# Fitting antibody side chains to a DUF4177 protein

The site on this DUF4177 domain-containing protein from Ruminococcus poses a mixed chemical problem. Hydrophobic side chains from strand and helix lie beside loops rich in charges and exposed backbone, so a binder has to cover a greasy surface while finding partners for the polar groups around it. The binder here is an antibody Fv. All structures and binding outcomes are computed predictions, with none measured in an experiment.

Target: MKYIYVKARKKLSGSFYIKSREGELRPREVIDKMAEQGYRYVGHVPVYIGVQGALEEYDMIFEECGKQ

Starting Fv: VH: QVQLVQSGAEVKKPGSSVKVSCKASGYTSKYGTYHWVRQAPGQGLEWMGIILPYFDSTYYNQRFKGRVTITADESTSTAYMELSSLRSEDTAVYYCARSENFLSELQYWGQGTLVTVSS VL: DIVMTQTPLSLSVTPGQPASISCRSSQSLLYSSGNTYLHWYLQKPGQSPQLLIYHASNRFSGVPDRFSGSGSGTDFTLKISRVEAEDVGVYYCMQNLDFPFTFGQGTKLEIK

In silico complex, binder last:
């Protein structure tokens, strides 16, 4: 089973973003782009939780799906 | 329609590192990926790892145990593979290969770079 | 790791005759997506590998139709209907179902 892991990072504003070749994307934009390429969003896994318990980084998990 | 041109042959001493470059031209997919595959003299093909430049995501073959680092510079359409703590067993031709969608098959290959590790 | 086993390891063929190369994987390469994650490559003498067949049976762009692939699950076959001199080299099967991606050990095709 192979997955694509896409890192989401927290801005100072508290919103999450994904660095990409086309600039910063929102998580929902990544979900839509990956769906267009035949990959479905499976969920996420926390990668870094800050000192105060706030989520700072997580991995979005994508899996190749069937026909597009 | 995509060409990959790799840096030239290298001769290295054991314990040192080597960094091989792979420049892509002609490609149009923003979701394309680079793979690195090596071939020891007279041997088969061994997959080393992949970078997805669109997300700057990497995945490595565990056989290299953290000795491999794959990077990409999107402004120059160039991928790099650095192999550290070189041993004589690392003498091989190193190929870059490109897939035009994320985890697709390896569609285009560079000419290969011979790395010789000898004392 | 998924182990890819090719047979034969060496093959000598009279020009114009068919050739058949087998590849067996240690686990099924058919995924719930409906795709079969098995590909075939040719490495001609002194050259880089080149893609021939992807997803078990699809010819890559520019590959002559004398090359065909078949199989599913764990057993796969590459066939050349009429071998030509330019077909000499080493043929590899490869899986990209799971990391690490792995190759078969190769089948050397020679003209006799």
């Amino acid at each position: 089973m192979k997955y694509i892991y896409v890192k989401a990072r927290k801005k100072l504003s508290g919103s999450f973003y994904i660095k990409s070749r086309e600039g910063e994307l929102r998580p929902r934009e990544v979900i839509d782009k990956m769906a267009e390429q035949g990959y479905r969003y499976v969920g996420h896994v926390p990668v870094y939780i800050g000192v105060q318990g706030a989520l700072e980084e997580y991995d979005m998990i994508f899996e190749e799906c069937g026909k597009q | 329609q995509v060409q990959l041109v790799q840096s030239g042959a290298e001769v290295k001493k054991p314990g040192s590192s080597v960094k091989v470059s792979c420049k892509a031209s002609g490609y149009t997919s923003k979701y394309g990926t680079y793979h690195w595959v090596r071939q020891a003299p007279g041997q088969g093909l061994e997959w080393m790892g992949i970078i997805l430049p669109y997300f700057d995501s990497t995945y490595y073959n565990q056989r290299f145990k953290g000795r491999v680092t794959i990077t990409a510079d999107e402004s120059t359409s160039t991928a790099y593979m650095e192999l550290s703590s070189l041993r004589s067993e690392d003498t091989a031709v190193y190929y870059c290969a490109r897939s035009e969608n994320f985890l697709s098959e390896l569609q285009y290959w560079g000419q290969g770079t011979l790395v010789t590790v000898s004392s | 790791d998924i182990v890819m086993t090719q047979t034969p390891l060496s093959l000598s063929v009279t020009p114009g005759q068919p050739a058949s190369i087998s590849c067996r994987s240690s686990q099924s390469l058919l995924y719930s997506s409906g795709n079969t994650y098995l590909h075939w490559y040719l490495q001609k003498p002194g050259q880089s590998p080149q893609l021939l067949i992807y997803h078990a049976s699809n010819r890559f762009s520019g590959v002559p139709d004398r090359f065909s692939g078949s199989g599913s699950g764990t057993d796969f076959t590459l066939k050349i209907s009429r071998v030509e001199a330019e077909d000499v080299g080493v043929y590899y099967c490869m899986q990209n179902l799971d990391f690490p991606f792995t190759f078969g050990q190769g089948t050397k095709l020679e003209i006799k």

Numbering is sequential along each chain and follows no antibody scheme. Antibody residues are marked VH or VL, and unmarked residues belong to the target. Each mutant is built on and compared with the incumbent, the best design so far.

## 1. VL L97I

The VL L97I mutant is predicted to bind about as well as the starting design. In CDR-L3, leucine and isoleucine alike only graze M1 and K2, so moving the branch point probably alters little that the target feels. The start remains the incumbent.

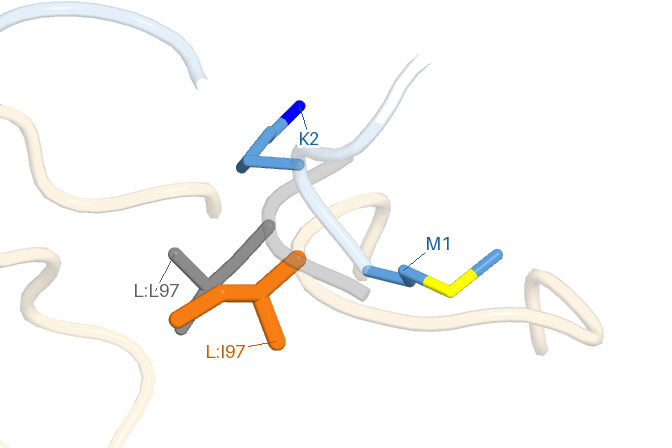
VL L97I beside M1 and K2, with the old side chain gray, the new one orange and target residues blue. In every panel, a dashed line is a polar contact in that particular model; the text follows the consensus of the predictions, so the two can differ.

## 2. VH K30E/F102A

Grafting VH K30E/F102A onto the incumbent leaves its modelled grip essentially unchanged. In CDR-H1, the charge reversal trades a salt bridge with E22 for one with R21, and an unfavorable neighbor, K33, for another, E22. In CDR-H3, alanine gives up the ring's packing against I4, M34, Q37 and Y39, while its backbone hydrogen-bonds to Y39. The two effects cannot be separated, and neither change is kept.

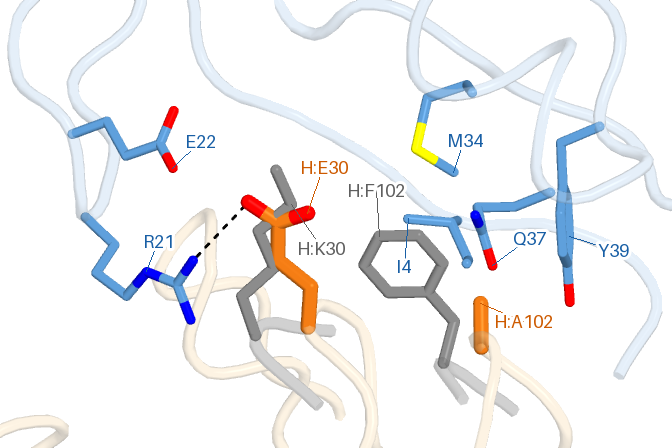
VH K30E/F102A with I4, R21, E22, M34, Q37 and Y39.

## 3. VL S33N

VL S33N is predicted to be highly beneficial for binding. The CDR-L1 serine rests against C65 and G66. Asparagine preserves that contact and adds a hydrogen bond to the E64 backbone, while nearby VL N35 gains one to the K67 backbone. The longer amide apparently reaches a main-chain partner that the hydroxyl misses. This mutant becomes the incumbent.

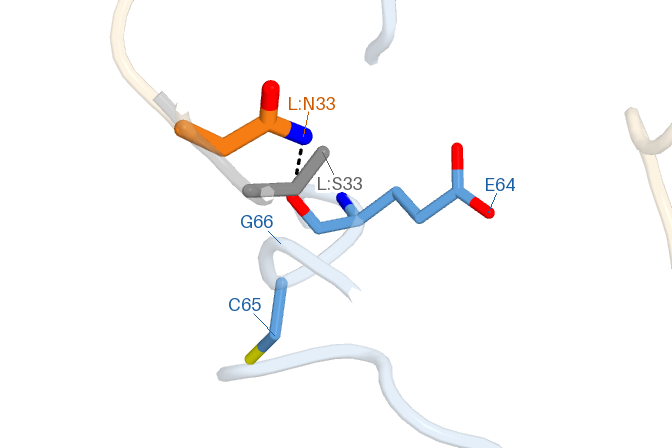
VL S33N with E64, C65 and G66.

## 4. VH K30V/Y31Q

For the VH K30V/Y31Q mutant, computed binding is far worse. Valine removes the CDR-H1 salt bridge with E22 and offers only a backbone hydrogen bond to R21. Glutamine stays against Q37, as tyrosine does, and hydrogen-bonds to it. Elsewhere, VL Y31 loses its packing with K2 and E63. Either change could be responsible, and both are dropped.

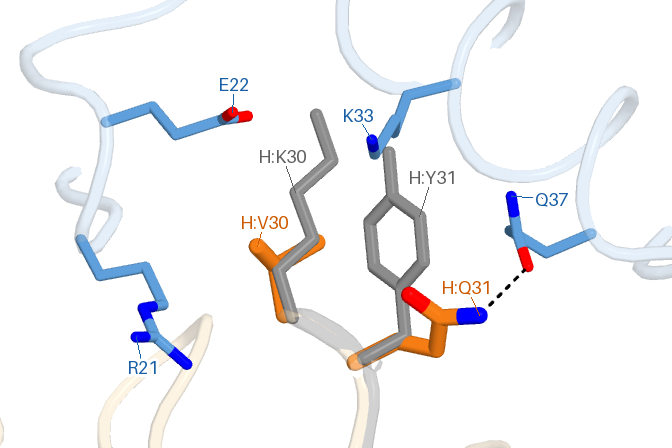
VH K30V/Y31Q with R21, E22, K33 and Q37.

## 5. VH Y31Q

Placing VH Y31Q alone on the incumbent loosens its predicted grip. Glutamine again adds a hydrogen bond to Q37, but this may be poor compensation for a broad aromatic face. The double mutant fares worse still, which suggests that VH K30V carries its own cost, plausibly the lost salt bridge. The incumbent stands.

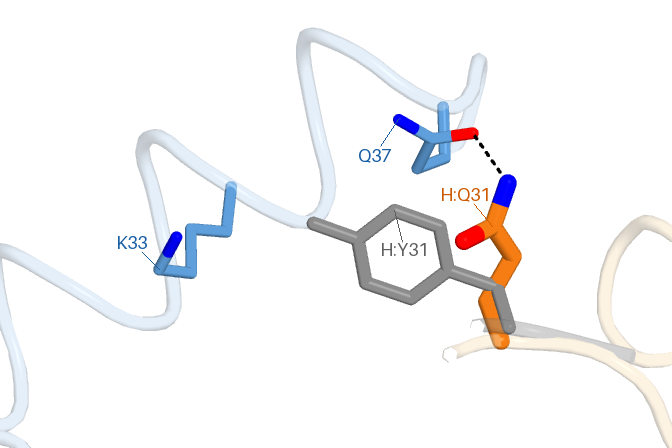
VH Y31Q with K33 and Q37.

## 6. VH F102M

Relative to the incumbent, VH F102M is expected to benefit binding. Methionine covers the same I4, M34, Q37 and Y39 patch as phenylalanine, and its backbone gains a hydrogen bond to Y39. VH S57 and VH S104 also pick up bonds to the backbones of Y5 and M1, respectively. A flexible hydrophobic chain may let CDR-H3 settle more comfortably. The change is carried forward.

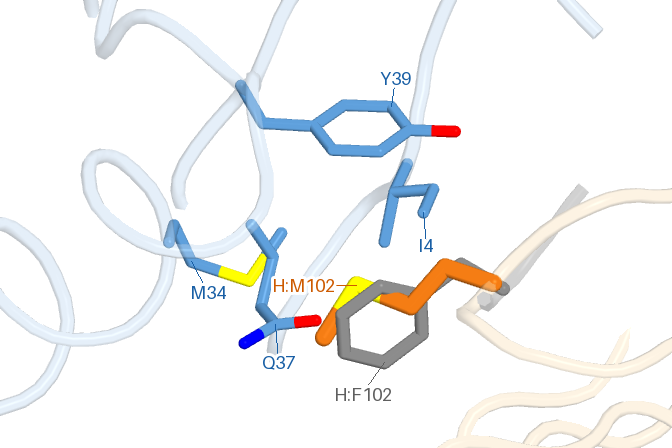
VH F102M with I4, M34, Q37 and Y39.

## 7. VH M102F/VL F101Y

With VH M102F/VL F101Y, the interface is predicted to bind better. Phenylalanine returns to its patch without methionine's backbone bond to Y39. In CDR-L3, VL F101 lies against M1, whereas the tyrosine merely brushes K2. New hydrogen bonds link VH N101 to the Q37 backbone and the VH L103 backbone to K2, while those from VH S57 and VH S104 disappear.

This new incumbent differs from mutant 3 only by VL F101Y, which points to the tyrosine as the useful change, although its own contacts do not explain why.

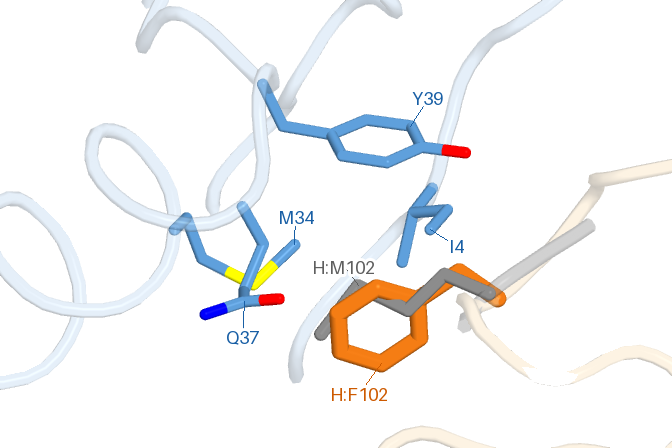
VH M102F with I4, M34, Q37 and Y39.

## 8. VH F55V

Introducing VH F55V greatly weakens the incumbent's modelled hold. The CDR-H2 phenylalanine spans a hydrophobic cluster of V6, I18, V30 and M34, of which valine reaches only V6. Its neighbor VH Y54 also loses its backbone pairing with R21. Valine seems too short to bridge strand and helix, so phenylalanine stays.

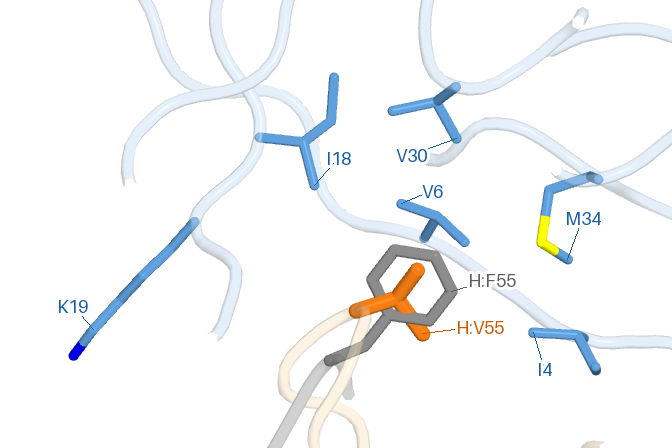
VH F55V with I4, V6, I18, K19, V30 and M34.

## 9. VH L103F

VH L103F is predicted to be strongly detrimental to binding. This CDR-H3 leucine nestles against K2 and I4, and its backbone hydrogen-bonds to K2 and Y39. Phenylalanine loses the K2 packing and the Y39 bond, and VH L52 parts from I4. The rigid ring is probably too bulky for the space. Leucine is retained.

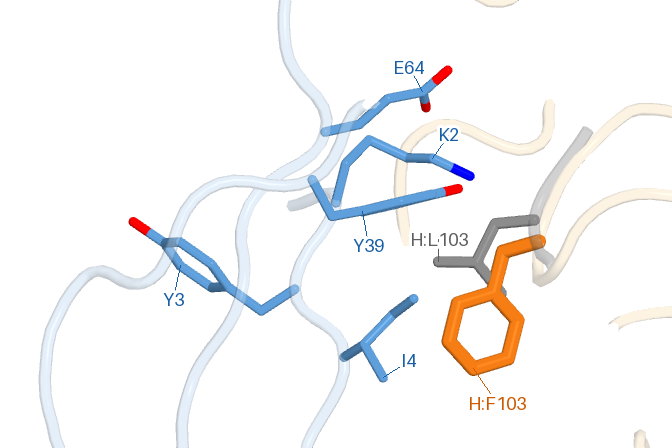
VH L103F with K2, Y3, I4, Y39 and E64.

## 10. VH S29Y

For the VH S29Y mutant, predicted binding is worse. The CDR-H1 serine has only a glancing contact with R21, while tyrosine lies against Q37 and hydrogen-bonds to it. These added contacts do not account for the decline, a reminder that touching more of the target need not help. The change is dropped.

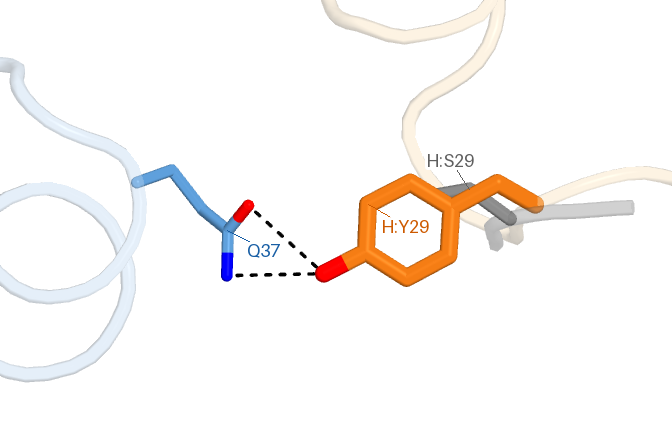
VH S29Y with Q37.

## 11. VH Y54N

Grafting VH Y54N onto the incumbent sharply loosens its computed grip. The CDR-H2 tyrosine lies along S20, R21 and E22, pairs backbone to backbone with R21 and hydrogen-bonds to E22. The asparagine mutant cannot be placed reliably, so its contacts are unknown. The ring may be what seats this loop against the target, and it stays.

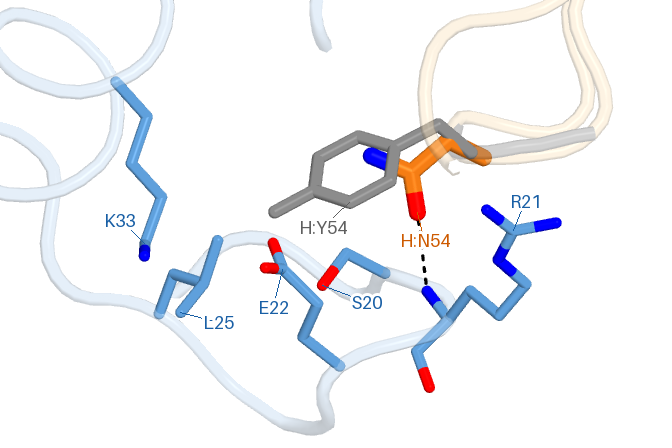
VH Y54N with S20, R21, E22, L25 and K33.

## 12. VL Y37N

VL Y37N is expected to be roughly neutral for binding. The CDR-L1 tyrosine contacts K2 and E64 and hydrogen-bonds to the glutamate. Asparagine touches and bonds to K2, while VL N33 shifts its bonding from the E64 backbone to the E64 side chain and G66 backbone. One polar network seems to substitute for another, and the incumbent is unchanged.

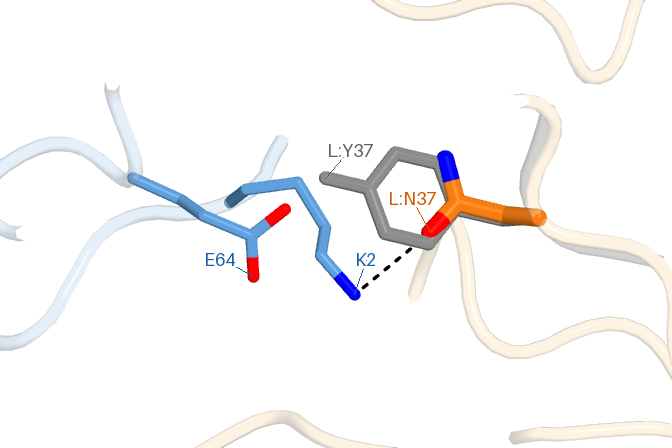
VL Y37N with K2 and E64.

## 13. VH F55M/VL N96E

The VH F55M/VL N96E mutant is modelled as binding far worse. Methionine holds V6 and M34 but lets go of I18 and V30. In CDR-L3, the backbone bond from VL N96 to K2 gives way to a glutamate bond to the M1 backbone, and VH L103 also loses K2. Poorer filling of the cluster would echo VH F55V, but the disruption around K2 could matter as much. Neither change is kept.

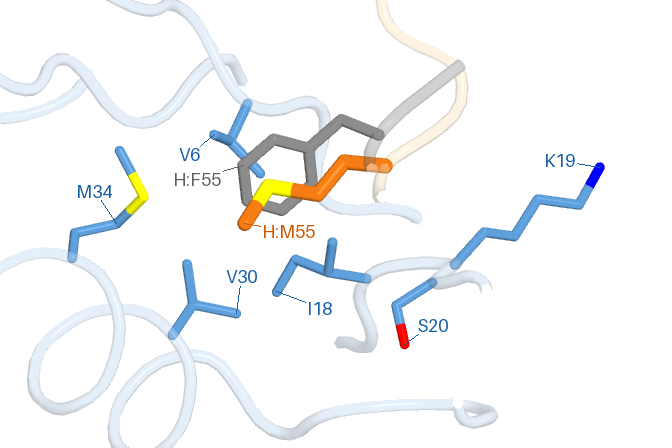
VH F55M with V6, I18, K19, S20, V30 and M34.

## 14. VH F102I

Adding VH F102I to the incumbent severely weakens its predicted grip. Isoleucine still meets I4, M34, Q37 and Y39, yet hydrogen bonds from VH N101 to Q37 and from VL L97 to M1 vanish. Since methionine does well here and alanine is tolerated in a double mutant, losing the ring is an unlikely explanation. Branching next to the backbone may instead distort CDR-H3. Phenylalanine remains.

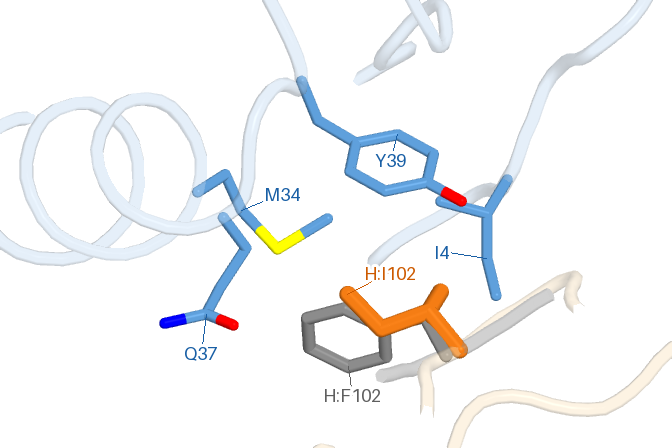
VH F102I with I4, M34, Q37 and Y39.

## 15. VL Y37W

Relative to the incumbent, VL Y37W is predicted to harm binding. Tryptophan still lies against K2 and E64 but lacks tyrosine's hydrogen bond to E64, although VL N33 gains one. Tyrosine and asparagine each bond to the target from this position, so the missing bond or the extra bulk may be the cost. The change is not adopted.

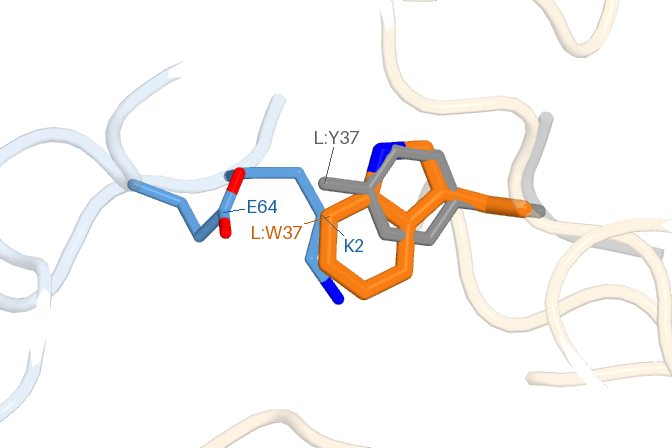
VL Y37W with K2 and E64.

## What this target wants from a binder

The best design overall is mutant 7, which differs from the start by VL S33N/F101Y. It is predicted to bind far better than the start, with a confidently modelled interface.

Final Fv: VH: QVQLVQSGAEVKKPGSSVKVSCKASGYTSKYGTYHWVRQAPGQGLEWMGIILPYFDSTYYNQRFKGRVTITADESTSTAYMELSSLRSEDTAVYYCARSENFLSELQYWGQGTLVTVSS VL: DIVMTQTPLSLSVTPGQPASISCRSSQSLLYSNGNTYLHWYLQKPGQSPQLLIYHASNRFSGVPDRFSGSGSGTDFTLKISRVEAEDVGVYYCMQNLDFPYTFGQGTKLEIK

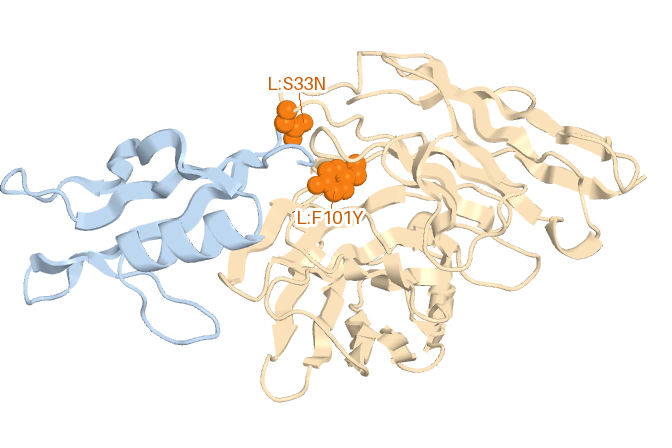
The final complex, with the target pale blue, the Fv pale orange and the VL S33N/F101Y side chains as orange spheres.

The predictions favor a closely fitted core from VH: VH F55 across V6, I18, V30 and M34, VH Y54 along the S20 to E22 loop, and VH L103 against K2 and I4. VH position 102 suits phenylalanine or methionine. In CDR-H1, they favor tyrosine at VH 31 and, more tentatively, a side chain at VH 30 that can form a salt bridge.

From VL, they favor polar partners for the target's terminal segments: asparagine at VL 33 to reach the E64 backbone, and a hydrogen-bonding tyrosine or asparagine at VL 37. Tyrosine is preferred at VL 101, for reasons the contacts leave open.

They argue against shrinking the CDR-H2 aromatics, placing β-branched isoleucine at VH 102, and adding aromatic bulk at VH 29, VH 103 or VL 37.